Interviewer: A tyrosine sits at the end of a strand on our target, an acyl-CoA thioesterase from Deinococcus, in a site that also takes in helix and loop residues. The binder is an 88-residue minibinder.

The target sequence is MTPPLAALDFSGAHWCDIQLRFSDTDQMGHINNAAYAVFLESARLALTASVGLSGLKVVLARLELDYRREVKLGQQVQVATVVTGLGGSSWSYASRILADGEVALEARSVQVQVGPDMRPRPLSESTRTALSTYLARELTGAAP

The starting binder is MSAAQRRVLAIARDVVAVQRGRRAALRRLGFAQPRDADGNPALPQEIVVRGYEAGRRFVARVDLLADGSYRVVSLTDRPFTDEERRAR

Computed backbone of the complex, before any changes:
Amino acid sequence: MTPPLAALDFSGAHWCDIQLRFSDTDQMGHINNAAYAVFLESARLALTASVGLSGLKVVLARLELDYRREVKLGQQVQVATVVTGLGGSSWSYASRILADGEVALEARSVQVQVGPDMRPRPLSESTRTALSTYLARELTGAAP
Amino acid sequence: MSAAQRRVLAIARDVVAVQRGRRAALRRLGFAQPRDADGNPALPQEIVVRGYEAGRRFVARVDLLADGSYRVVSLTDRPFTDEERRAR
């Protein structure tokens, strides 16, 4: 049960500026479809760094991409990311890629913390607290 | 398969290629390949790509498997909902 992105409060989101590069473009001058996943990854790394979690071993278990508009070289690109849920060993993000202030892509992802054996490891209380910095609330009709 | 369905699938394959490269880089850095309790490759990475064309929403669901291959789980489309039509 995943709330739609329009229902999520992005006012407290983590924001990451993306520097577009010529190598991000296809032969038509548009940003490669795969580059958006890389931008989202950059934003996820910046978020965890911002709350002192750079050392976590994390695997991406699920990535959902909803392509809305094309992005062209020269546009200002930003990623806004919120935490939408915390599981036992996992957490979820919702993200928006904006081009010149307009939403170009919406995404959802599930991250799993893993140990050296690449098996899930429970989130510590300090990790939960850090991720909660960006925990989003539902906007309409969702008051607990 | 329609041209729009082929495009959405092509996008999903491009995303898979990025994720496959990330797994290879992790192995070069000494990270273990994901495995379950029995030592088998772990659950696949689920990738979902959604796109729009001609009043329809197209969805590709693809699993990236631990061995680096991928599997198309589904490739579907539907008309816009009334809400989506109004937003477009």

What kind of evidence do we have?

Designer: The structures and the direction of every change in binding are computed, with no measurement to confirm them. Each variant is made from and compared with the current lead, the best design so far.

Interviewer: Binder Q33, in a loop, only grazes target M118. How does Q33L change affinity?

Designer: It is predicted to leave it about unchanged, so the start remains the current lead. Leucine also only grazes M118, probably burying too little surface to matter.

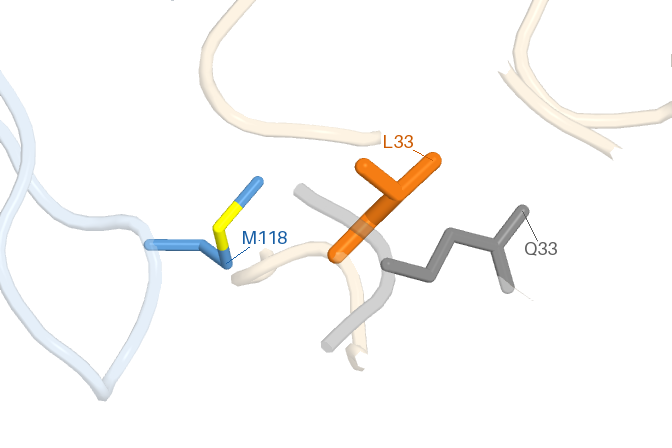
Q33L beside target M118, with the old side chain gray, the new one orange and target residues blue. Only one of the repeated predictions is pictured each time, with dashes for its possible hydrogen bonds; the text follows the consensus of the predictions, so the two can differ.

Interviewer: In the same loop, F31 rests against target K57. Would F31L bind any differently?

Designer: Essentially no differently, by prediction, and phenylalanine stays. The smaller leucine hardly reaches K57, which suggests that this contact contributes little.

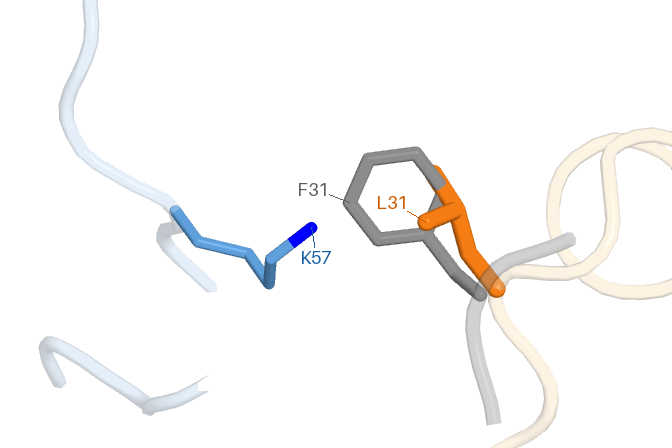
F31L with target K57.

Interviewer: V49, on the binder's first strand, packs against that tyrosine, target Y67. How does V49Q alter recognition?

Designer: Predicted recognition becomes far worse, so valine stays. No reliable bound arrangement emerges, leaving no new contacts to describe. A longer, polar side chain may fit poorly where compact, nonpolar valine meets the ring.

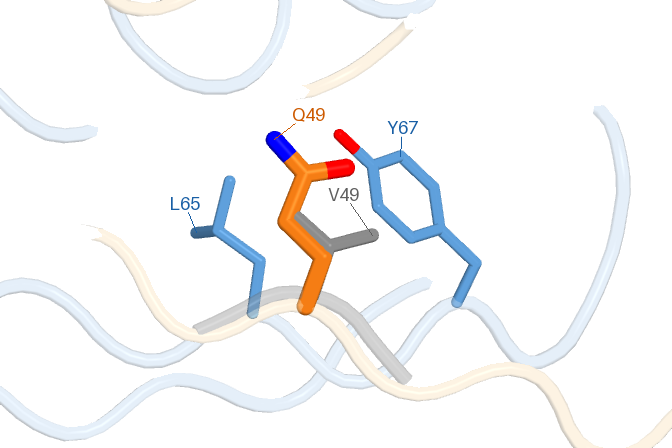
V49Q with target L65 and Y67.

Interviewer: Binder loop residue D36 makes a backbone hydrogen bond to target R119. Does binding get worse or better with D36K?

Designer: Worse, the prediction says, and aspartate is retained. Lysine holds no lasting contact with the target. Placing a positive charge near the arginine may shift the loop and break that bond.

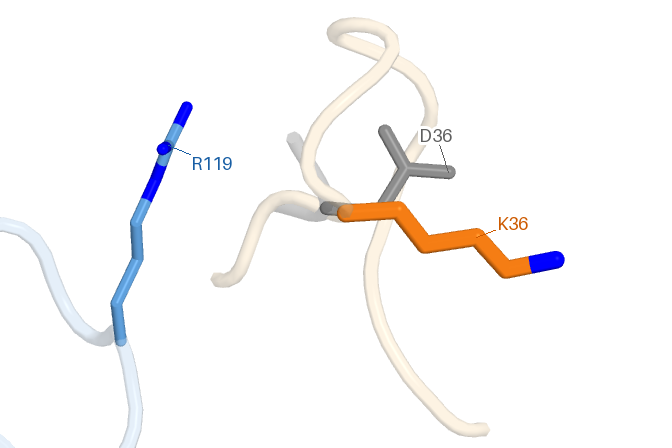
D36K with target R119.

Interviewer: G51, on the binder's first strand, brushes target Y67. Does G51L make the association less stable?

Designer: No, the modelled association becomes far more stable, and this variant is now the current lead. Leucine still only brushes Y67, so the contacts don't explain the gain. Replacing flexible glycine may help the strand hold its binding shape.

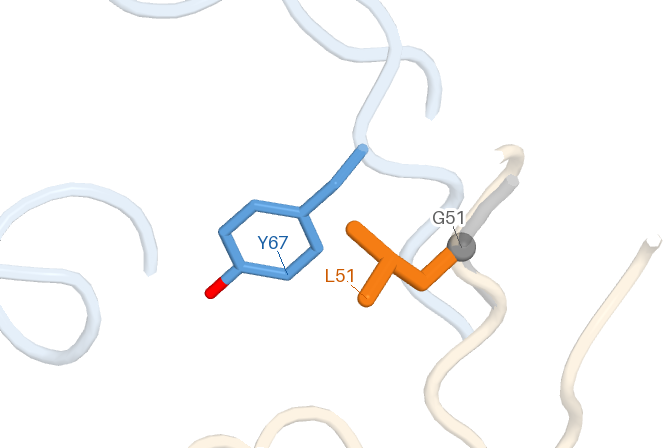
G51L with target Y67.

Interviewer: R23, in the binder's first helix, has no persistent target contact. How does R23L change affinity?

Designer: It raises predicted affinity, so R23L joins G51L in the current lead. Leucine lightly touches target M118, while binder L26 now packs against M118 and binder V18 against target A37. The benefit may be indirect, with the helix settling more snugly onto nonpolar surface.

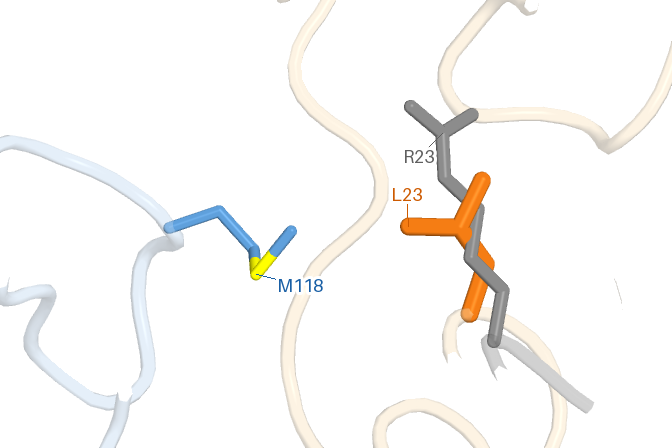
R23L with target M118.

Interviewer: R50, on the binder's first strand, forms salt bridges with target E64 and D66, packs against D66, and hydrogen-bonds backbone to backbone with target L65 and Y67. Would R50L bind any differently?

Designer: No real difference is predicted, so arginine stays. Leucine loses the salt bridges but keeps the backbone bonds and packing. Target D66 also loses its hydrogen bond from binder Y52 and gains a salt bridge with binder R88, which may partly compensate.

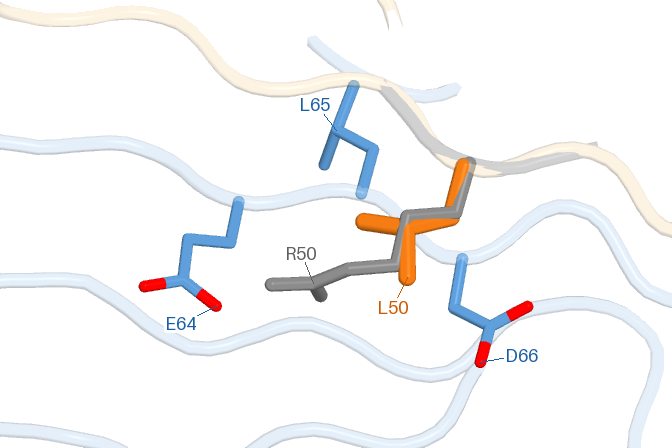
R50L with target E64, L65 and D66.

Interviewer: How does R50N, replacing that same salt-bridging arginine, alter recognition?

Designer: Computed recognition is about the same, and the current lead stands. Asparagine hydrogen-bonds to target E64, D66 and the L65 backbone, while the strand pairing persists. Since charged, nonpolar and polar residues fare alike, the backbone probably matters most here.

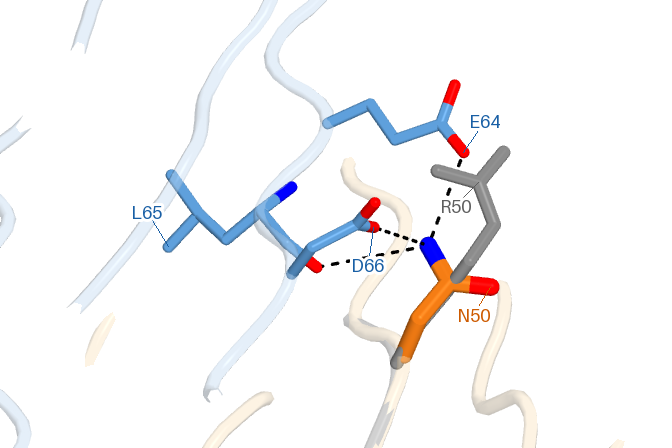
R50N with target E64, L65 and D66.

Interviewer: P44, early in that binder strand, makes glancing contact with target A61. Is binding worse or better with P44V?

Designer: Better, by prediction, and the current lead takes on P44V. Valine only skims target L60 and A61, but binder Q45 gains packing against A61. Meanwhile binder L26 and E46 lose their packing against target M118 and R62, respectively. Valine suits a strand better than proline does, which may help its neighbours line up.

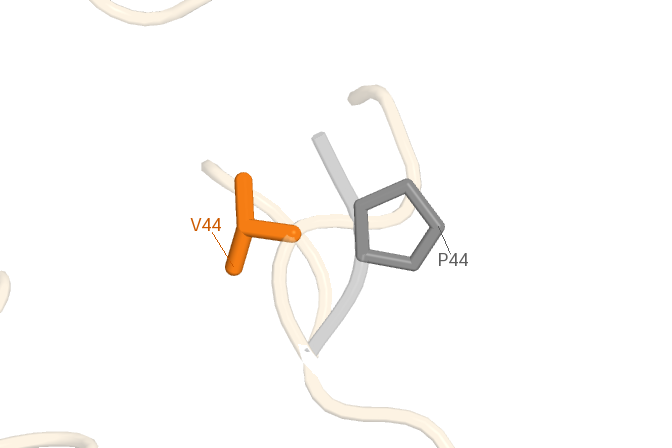
P44V on the binder.

Interviewer: Binder E46 pairs its backbone with target A61 and L63 and forms a salt bridge with target R62. Does E46D make the association less stable?

Designer: No, modelled stability is about the same, so glutamate stays. Aspartate keeps those bonds and packs against R62, although binder R50 now lies near that like charge. Either acid seems long enough to reach.

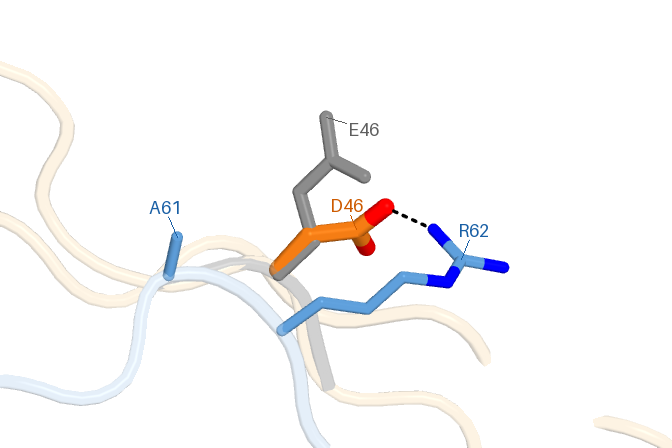
E46D with target A61 and R62.

Interviewer: Further along the strand, binder Y52 hydrogen-bonds to target D66 and lies against both D66 and R68. How does Y52R change affinity?

Designer: Expected affinity hardly moves, and tyrosine is kept. Arginine forms a salt bridge with D66, but binder R50 loses its own, and the new side chain rests against positively charged R68. The gains and costs plausibly cancel.

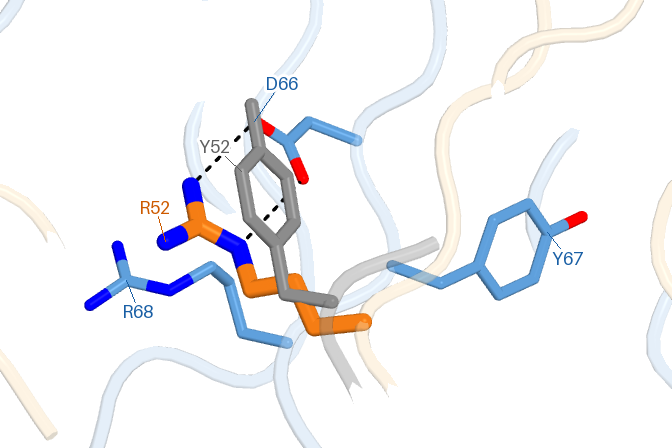
Y52R with target D66, Y67 and R68.

Interviewer: In the current lead, binder F31 nestles against target K57, V114, G115, P116 and M118. Would F31M bind any differently?

Designer: Essentially no differently in the prediction, so it isn't adopted. Methionine keeps K57, P116 and M118 but gives up the others, and binder Q19 comes off target L63. Together with the earlier leucine, this suggests that the patch accepts various sizeable nonpolar side chains.

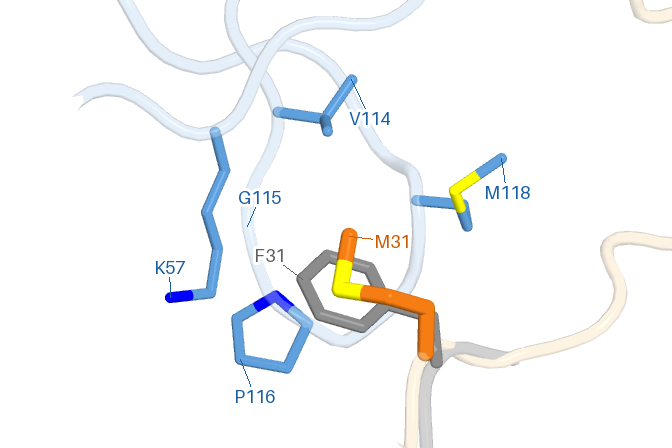
F31M with target K57, V114, G115, P116 and M118.

Interviewer: Next in the loop, binder A32 shares a backbone hydrogen bond with target P116 and sits against target D117. How does A32F alter recognition?

Designer: Predicted recognition is effectively unchanged, and alanine remains. Phenylalanine makes the same contacts, so its ring apparently finds nothing extra to hold.

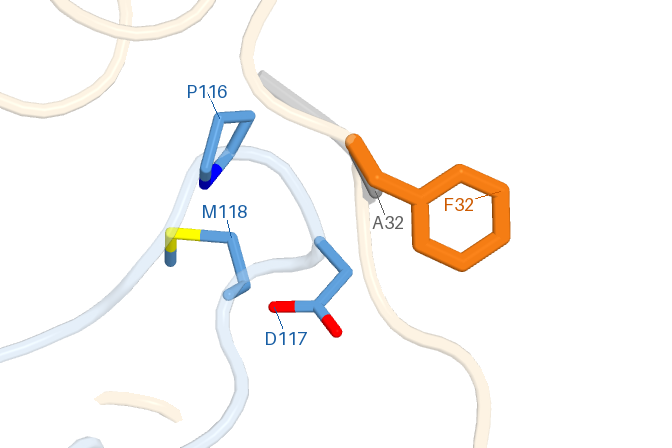
A32F with target P116, D117 and M118.

Interviewer: On the binder's first helix, R22 packs against target E41 and forms a salt bridge with it. Does binding get worse or better with R22K?

Designer: Most likely neither, as modelled, so arginine stays. Lysine preserves both interactions, which suggests that either positive residue serves. Elsewhere, binder D14 loses its contact with target N33 at no evident cost.

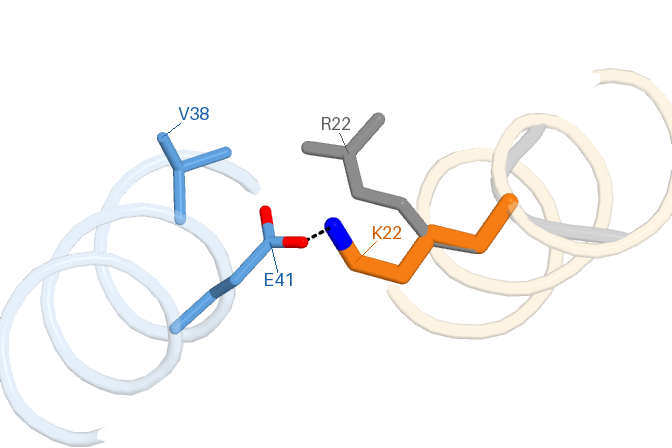
R22K with target V38 and E41.

Interviewer: In the current lead, D14 on that helix hydrogen-bonds to target N33 and packs against N33 and A34. Does D14T make the association less stable?

Designer: No, computed stability is much the same, and the current lead holds. Threonine keeps only the A34 packing, another sign that the hydrogen bond to N33 may be dispensable.

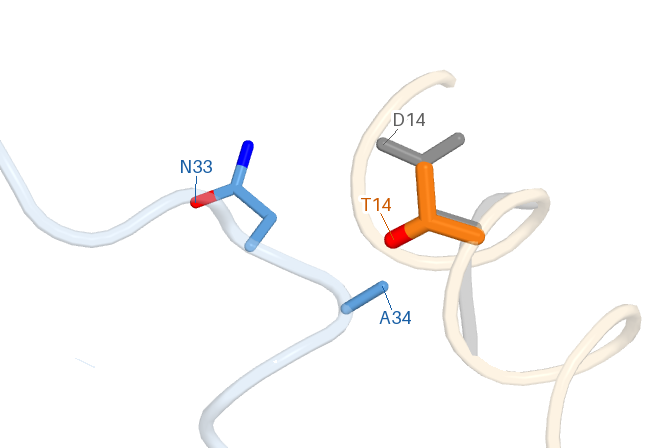
D14T with target N33 and A34.

Interviewer: Binder V49 still rests against target Y67. How does V49W change affinity?

Designer: It lowers predicted affinity sharply, so valine is kept. Tryptophan packs against target L65 and Y67, and binder L51 and L26 gain contacts with target Y67 and M118, respectively. But on the binder's helix, I11 loses target Y67, V18 loses target A34 and Q19 loses target L63. The bulky ring probably wedges the helix away. With glutamine also faring badly, this looks like a space for something small and nonpolar.

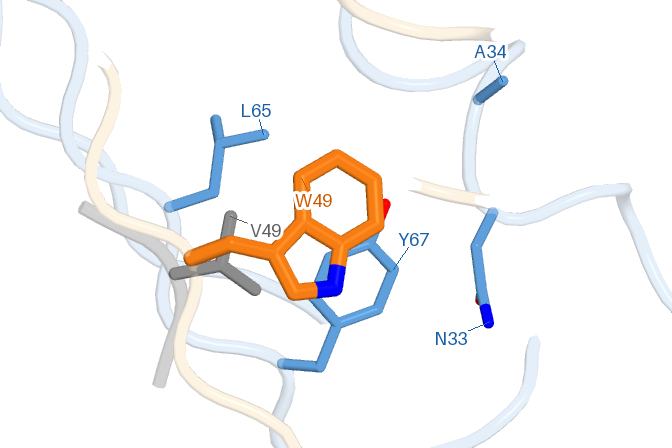
V49W with target N33, A34, L65 and Y67.

Interviewer: Which design comes out best overall?

Designer: The one carrying R23L, P44V and G51L, which is predicted to bind far better than the start and has a confidently modelled interface.

Its sequence is MSAAQRRVLAIARDVVAVQRGRLAALRRLGFAQPRDADGNPALVQEIVVRLYEAGRRFVARVDLLADGSYRVVSLTDRPFTDEERRAR

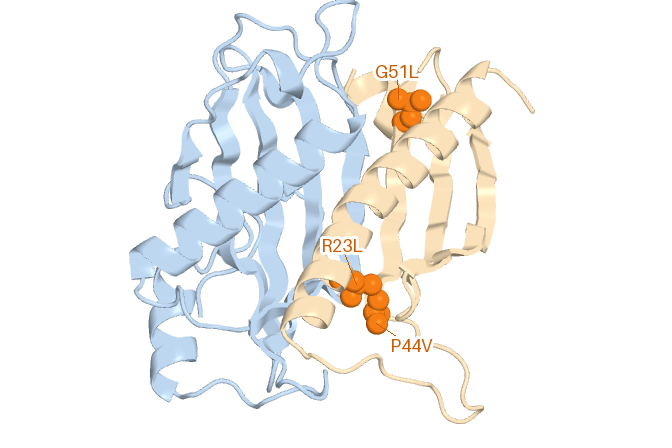
The whole final complex, with the target pale blue, the binder pale orange and side chains that differ from the start as orange spheres.

Interviewer: What does this target want from a binder?

Designer: The predictions favor a binder strand that pairs with the target's strand from A61 to Y67, through the backbones of binder positions 46, 48 and 50. They prefer valine to proline at 44 and leucine to glycine at 51, probably for the strand's shape, since neither side chain touches the target much. At binder position 49 they favor compact, nonpolar valine against target Y67.

Alongside, the binder's helix lays nonpolar I11, V15 and V18 against target Y67, L65 and the helix around A37, with leucine preferred to arginine at 23. In the binder's loop, a sizeable nonpolar residue at 31 covers the patch around target P116 and M118. Either acid at binder 46 pairs with target R62, and arginine or lysine at binder 22 pairs with target E41, though no variant tests removing those charges. The substitutions at binder 14, 32, 33, 50 and 52 make little predicted difference.

The predictions argue against a long polar or bulky side chain at binder 49, lysine in place of binder D36 near target R119, and extra local contact that comes at the expense of the helix's packing.